Student: The target is the HMA2 domain-containing protein from Anaerobiospirillum, possibly just one domain of it.

Target sequence: MSLLKSLIPAKTKANYIVSQVEVASLIPGRLRVICKALKTDADLRRQVEEQLQSVGAISSYKINDITGSVLIHYETEKVSKDKFLTELLLLAHEKLHKARA

Starting nanobody: QVQLQESGGGSVQPGGSLTLSCAASGYRSGFFAMGWFRQAPGKENEGVAAISADGGTTTYADSVKGRFTISRDNAKDTVYLRMNSLKPEDTAIYYCASGFAPTLRSEDYYYWGQGTQVTVSS

Predicted structure:
């Protein structure tokens, strides 16, 4: 884990990420987002994998580079211990609910 | 945004029973774990009971085990706290809250209701 990751506020990072993706689905323990840039940007795909691997509450993930889909499984009991994942899930939930209103 | 509204509070004598309700709106049913917390005058907020999003896991404070039961009806987006054998020390404002796991720590909860008063006295 780099020092730069620890210096960026978790809410700021989560806000940026949620602004760049479509939230396709969210249920307890599972989040799916669509990031179209992943279809053509191999460096971004690598960076996304490194970030996901650094989050202890994430139990598995799958990136589909044909659709840009990222499917994330996470352990609900560990979410509060990771400020980034907490903020990401709150914002993703708000975005998904707002889109349906 | 998630909004929570408690109801069912009131005054009862020691040994009495009350059921609190927490109606939730602004989310997909069954996404959040839910908790009940209480605060008596001059005391810190304490967790009372919590329930997982699917209802399969519950947690209780030792002071209420065997007397209080938490449950939820995800079709109605409502969480309940059935309180039996009430004691004067149960007197408090009761709040419901939503989070990701059914803990009794208030810092693990992100949306909060306005509270409902429960008073147990003769």
């Amino acid at each position: 884990m780099s020092l730069l990751k620890s210096l960026i506020p978790a809410k700021t990072k989560a806000n940026y990420i949620v602004s760049q993706v479509e939230v396709a689905s969210l249920i307890p323990g599972r989040l799916r987002v669509i990031c179209k840039a992943l279809k053509t940007d191999a460096d971004l795909r690598r960076q996304v994998e490194e970030q996901l691997q650094s989050v202890g509450a994430i139990s598995s993930y799958k990136i589909n580079d044909i659709t840009g889909s990222v499917l994330i499984h996470y352990e609900t009991e560990k979410v509060s211990k990771d400020k980034f994942l907490t903020e990401l899930l709150l914002l993703a939930h708000e975005k998904l609910h707002k889109a349906r209103a | 945004q998630v909004q929570l509204q408690e109801s069912g509070g009131g005054s009862v004598q020691p040994g009495g029973s009350l059921t609190l309700s927490c109606a939730a709106s602004g989310y997909r049913s069954g996404f959040f774990a839910m908790g009940w917390f209480r605060q008596a005058p001059g005391k810190e907020n304490e967790g009372v009971a919590a329930i997982s999003a699917d209802g399969g896991t519950t947690t209780y404070a030792d002071s209420v085990k065997g007397r209080f039961t938490i449950s939820r009806d995800n079709a109605k987006d409502t969480v309940y706290l059935r309180m039996n054998s009430l004691k004067p020390e149960d007197t408090a404002i009761y709040y419901c809250a939503s989070g990701f796991a059914p803990t009794l720590r208030s810092e693990d909860y992100y949306y909060w209701g306005q509270g409902t008063q429960v008073t147990v006295s003769s």

Tutor: The structures and binding effects here may be plausible, but all are computed rather than measured.

Student: Numbering each chain sequentially, what does G30V do in the nanobody's CDR1?

Tutor: Predicted affinity falls sharply from the starting design, our reference. G30 only grazes the target's P28, and with valine no reliable binding pose emerges. The loop may need glycine's flexibility or small size.

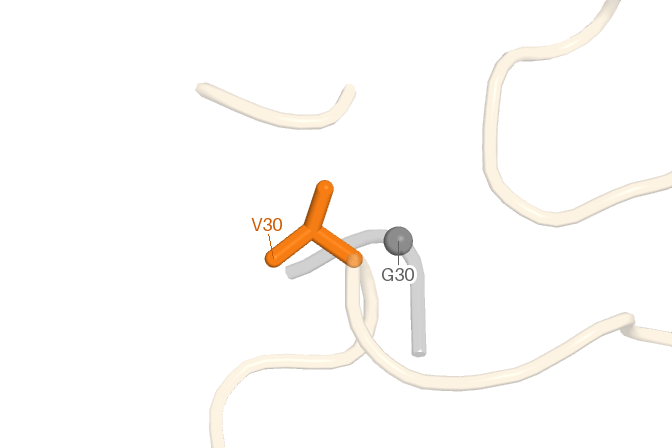
G30V, with no target residue near enough to draw; close-ups show old side chains in gray, new ones in orange and target residues in blue. The close-ups each come from a single predicted structure, whose polar contacts are dashed; the text counts only contacts that most of the models share.

Student: What about Y110R, in CDR3?

Tutor: It scores far below the reference. The tyrosine rests against the target's helical T86 and L90, while the arginine variant cannot be placed with confidence. A charge may be unwelcome on that largely nonpolar patch.

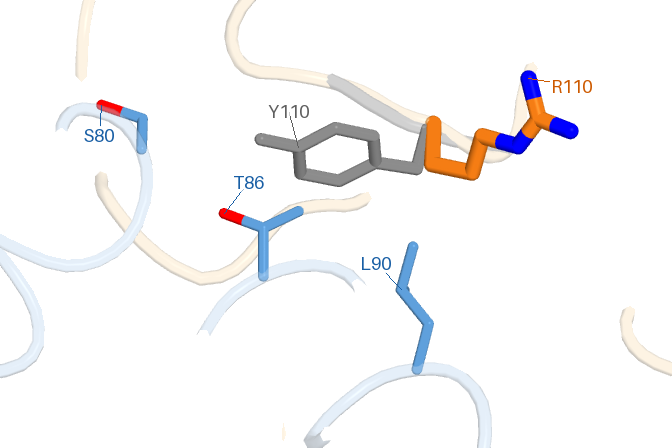
Y110R laid onto the reference pose, with target S80, T86 and L90.

Student: And F100I, also in CDR3?

Tutor: Predicted binding is greatly reduced. The binder's F100 nestles against the target's V79, L89 and L90, and isoleucine yields no dependable pose. It is hydrophobic too, but probably lacks the reach and flat face to cover those side chains.

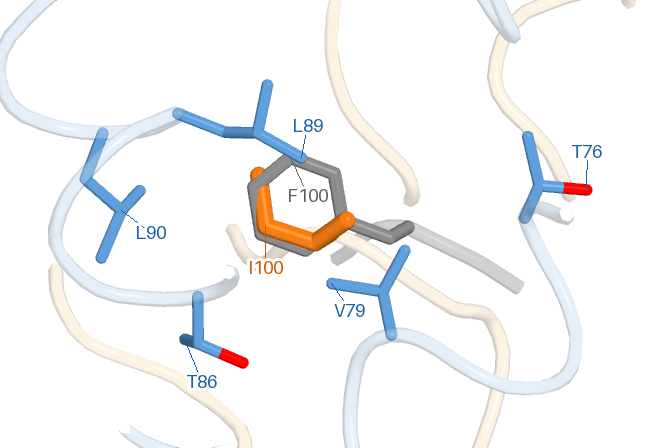
F100I with target T76, V79, T86, L89 and L90.

Student: How does F31M fare in CDR1?

Tutor: Predicted affinity drops steeply. F31 bridges the target's strand residues L26 and I27, loop residue P28 and helical H93. Methionine leaves the pose uncertain, suggesting that a flexible chain cannot replace a rigid ring there.

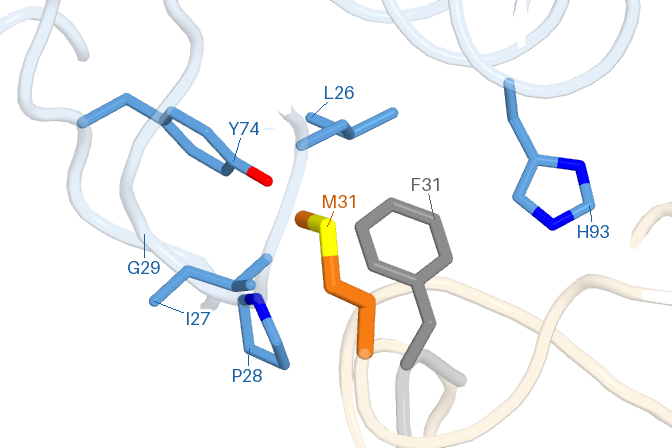
F31M laid onto the reference pose, with target L26, I27, P28, Y74 and H93.

Student: What happens with F100H?

Tutor: This variant lands far below the reference, without a convincing pose. Histidine keeps a ring, but a smaller, more polar one, presumably ill suited to the target's V79, L89 and L90. Together with isoleucine, it suggests that both shape and hydrophobicity matter.

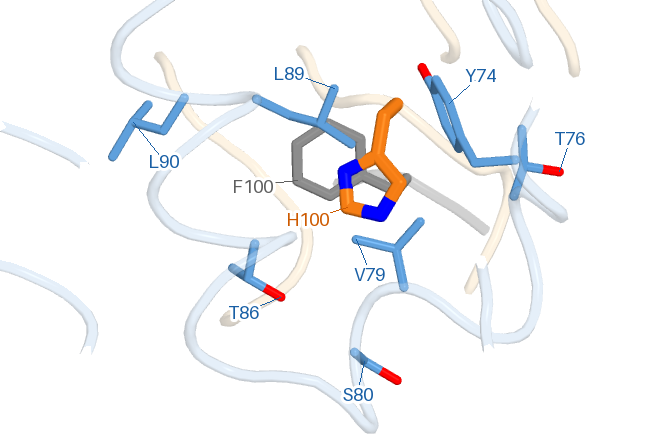
F100H with target V79, L89, L90 and their neighbours.

Student: What about F31D+D108S?

Tutor: Predicted binding is much reduced, and no trustworthy pose remains. The pair replaces F31's ring with a charge and alters D108 in CDR3, which touches and hydrogen-bonds to the target's S80. Given F31M, I suspect the lost ring, but the two effects cannot be separated.

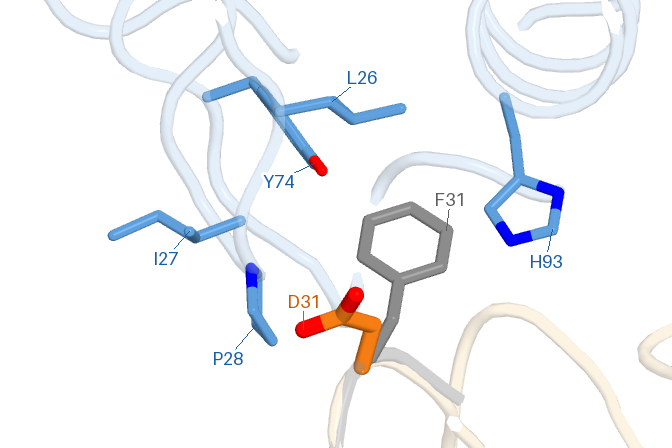
F31D laid onto the reference pose, with target L26, I27, P28, Y74 and H93.

Student: How does G30Q compare?

Tutor: It scores below the reference, though less drastically than valine. Again the pose is unresolved. Since glycine hardly meets the target's P28, lost contact explains little; both replacements may disturb the loop beside F31.

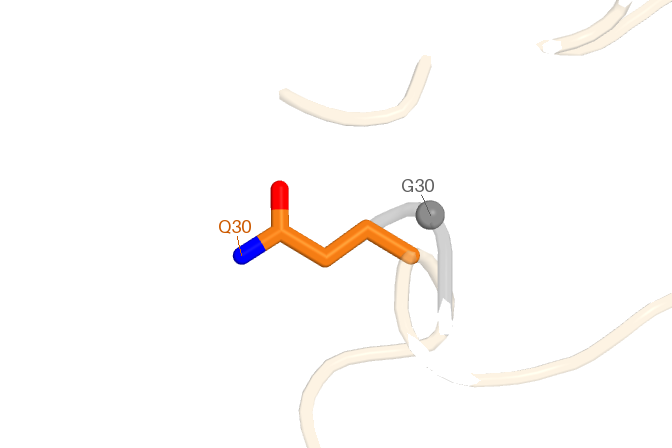
G30Q, with no target residue near enough to draw.

Student: What does R28T+Y110D do?

Tutor: Predicted affinity falls a long way, with no credible pose. In the reference, the binder's R28 in CDR1 lies near the target's like-charged R100, and Y110 covers target T86 and L90. The pair removes one charge and adds another, and this variant alone cannot apportion the loss.

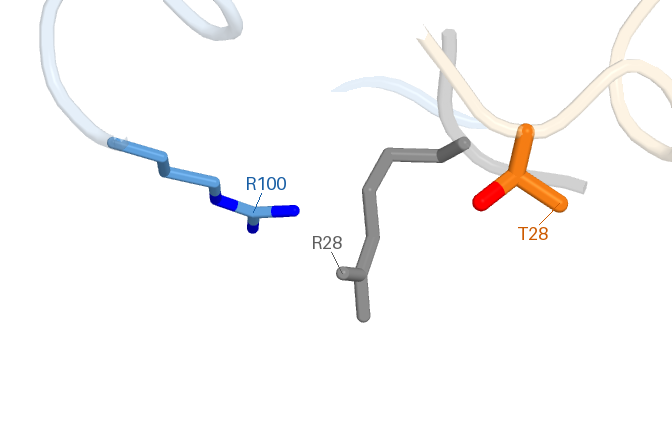
R28T laid onto the reference pose, with target R100.

Student: And R28T by itself?

Tutor: Predicted affinity rises, making this the new reference. Threonine removes the likely repulsion from the target's R100, and its backbone hydrogen-bonds to the target's H93. Either could help. It also points to Y110D as the damaging half of the previous pair.

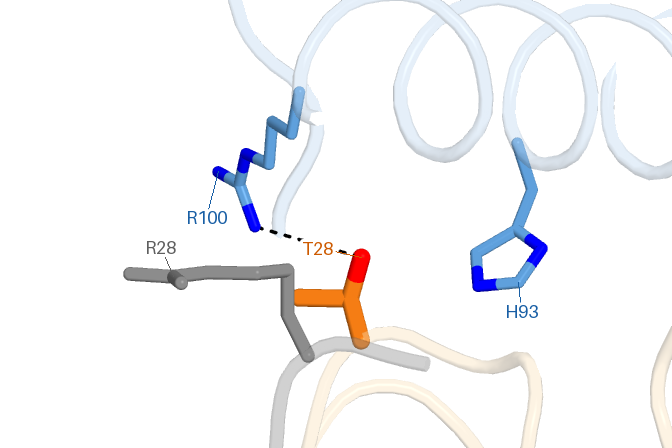
R28T with target H93 and R100.

Student: What comes of Y27F in CDR1?

Tutor: Predicted binding is essentially unchanged, so the reference keeps Y27. Either ring leans on the target's H93, which suggests the hydroxyl contributes little.

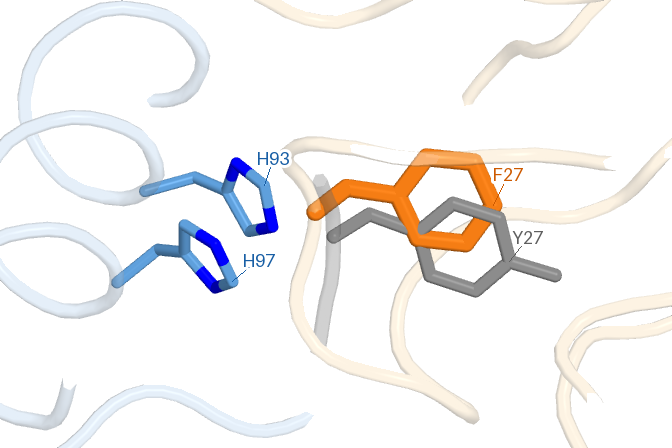
Y27F with target H93 and H97.

Student: How about S29F+A53S?

Tutor: The pair scores above the reference and replaces it. Position 29 in CDR1 has no consistent target contact before or after, and position 53 in CDR2 still just brushes the target's P28.

Elsewhere, the binder's T28 gains packing against target H93 and a hydrogen bond to H97. Meanwhile, binder F32 loses contact with target L90, and binder Y111 loses its hydrogen bond to target E94. The loops may settle differently, but neither change can be credited alone.

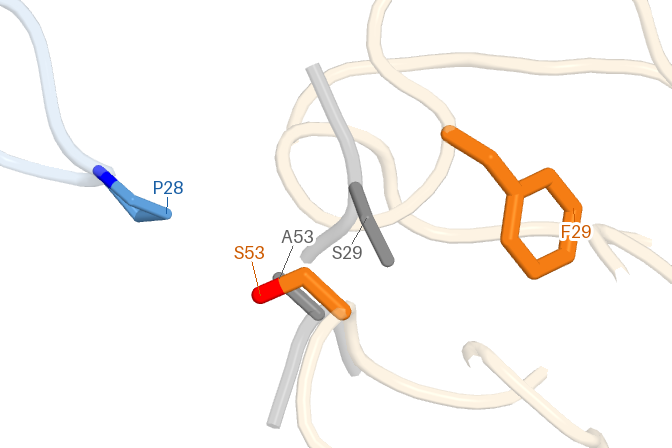
S29F+A53S with target P28.

Student: What does S53V do?

Tutor: Predicted binding is reduced, so serine stays. Valine sits more firmly against the target's P28, but the binder's T28 stops packing against target H93. A local gain may come at a cost elsewhere.

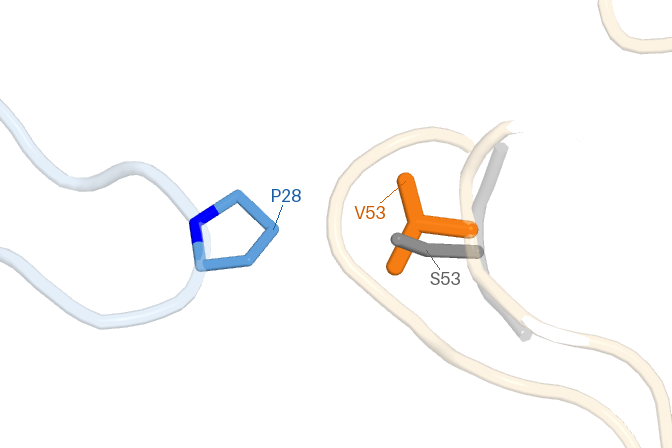
S53V with target P28.

Student: And S53F?

Tutor: It scores about level with the reference, which stands. Phenylalanine also makes fuller contact with the target's P28, without disturbing the binder's T28. Bulk alone therefore cannot explain valine's result, and extra contact here brings no predicted benefit.

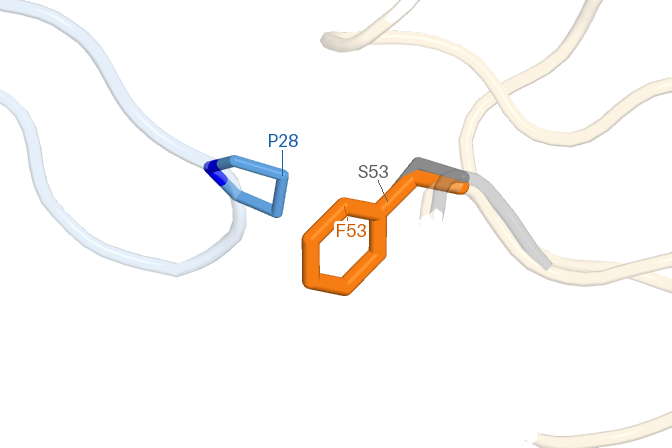
S53F with target P28.

Student: What about Y111F in CDR3?

Tutor: Predicted affinity holds steady, and Y111 is retained. Both rings lie against the target's L90. The hydrogen bond to target E94 is already absent in this reference, so the hydroxyl seems to have little left to offer.

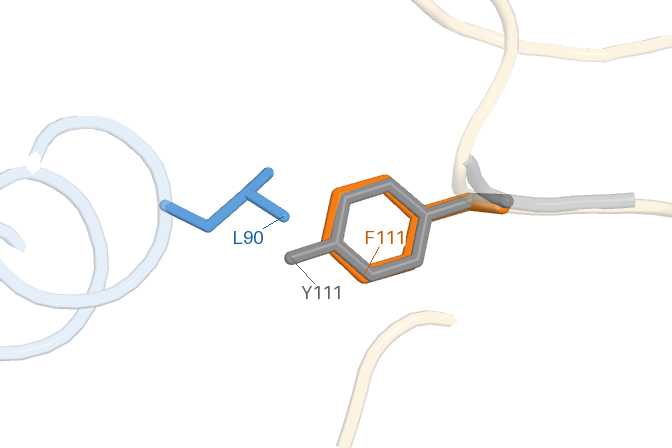
Y111F with target L90.

Student: How does Y110N fare?

Tutor: Predicted binding is about the same, so the reference keeps tyrosine. Asparagine gives up the target's T86 but still touches L90, and the binder's F32 regains its contact with that leucine, perhaps compensating. The ring thus looks dispensable. Charge may be the trouble with arginine and aspartate, although those changes come on earlier references.

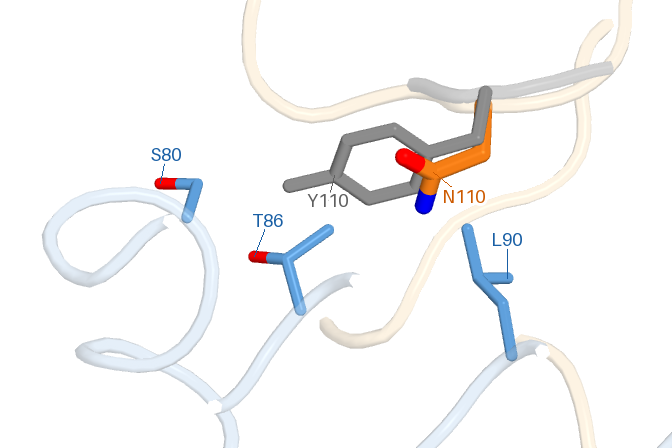
Y110N with target S80, T86 and L90.

Student: What happens with F31P?

Tutor: The variant scores well below the reference, a large loss that leaves no reliable pose. Proline probably cannot span the target's L26, I27, P28 and H93, and it also constrains the backbone. Like methionine and aspartate, it lacks the aromatic ring.

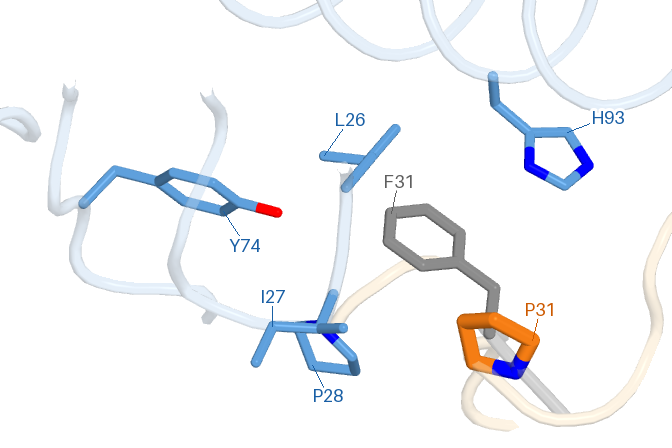
F31P laid onto the reference pose, with target L26, I27, P28, Y74 and H93.

Student: And F32G, next door in CDR1?

Tutor: Predicted affinity plunges. F32 presses against the target's H93, and with glycine the binder finds no convincing placement. Removing the ring may both empty that contact and loosen the loop.

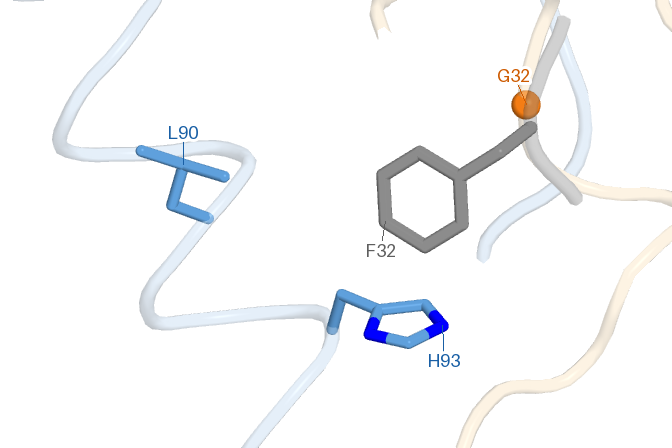
F32G with target L90 and H93.

Student: What does D108G do?

Tutor: Predicted binding is improved, and this variant becomes the reference. Aspartate's hydrogen bond to the target's S80 gives way to a glancing touch, and the binder's T28 loses its packing against target H93. These contacts do not explain the gain. Shedding a charge or freeing the CDR3 backbone might help, but that is conjecture.

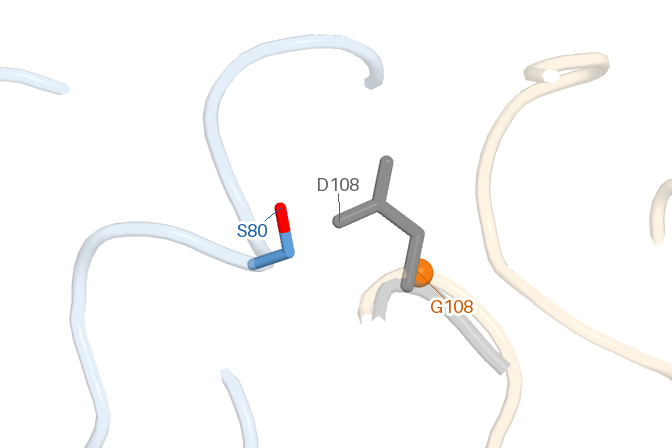
D108G with target S80.

Student: Which design comes out best overall?

Tutor: The one carrying R28T+S29F+A53S+D108G. It scores far above the start, with moderate confidence in its predicted interface.

Final sequence: QVQLQESGGGSVQPGGSLTLSCAASGYTFGFFAMGWFRQAPGKENEGVAAISSDGGTTTYADSVKGRFTISRDNAKDTVYLRMNSLKPEDTAIYYCASGFAPTLRSEGYYYWGQGTQVTVSS

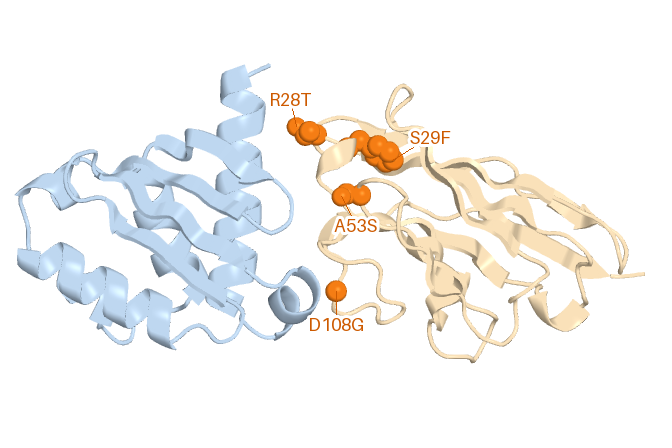
The final complex, with the target pale blue, the binder pale orange and side chains that differ from the start as orange spheres.

Student: So what does this target want from a binder?

Tutor: The predictions favor three phenylalanines in the binder: F31 across the target's L26, I27, P28 and H93, F32 against H93, and F100 against V79, L89 and L90. Every replacement tried at these positions brings a large predicted loss, even hydrophobic ones.

Around them, the predictions favor glycine at binder positions 30 and 108, and a small, neutral threonine at 28, which hydrogen-bonds to target H93 and H97. F29 and S53 are supported only as a pair. Binder positions 27 and 111 accept tyrosine or phenylalanine, while 110, beside target L90, accepts tyrosine or asparagine.

They argue against a positive charge near the target's R100, either charge at binder position 110, and valine at binder position 53.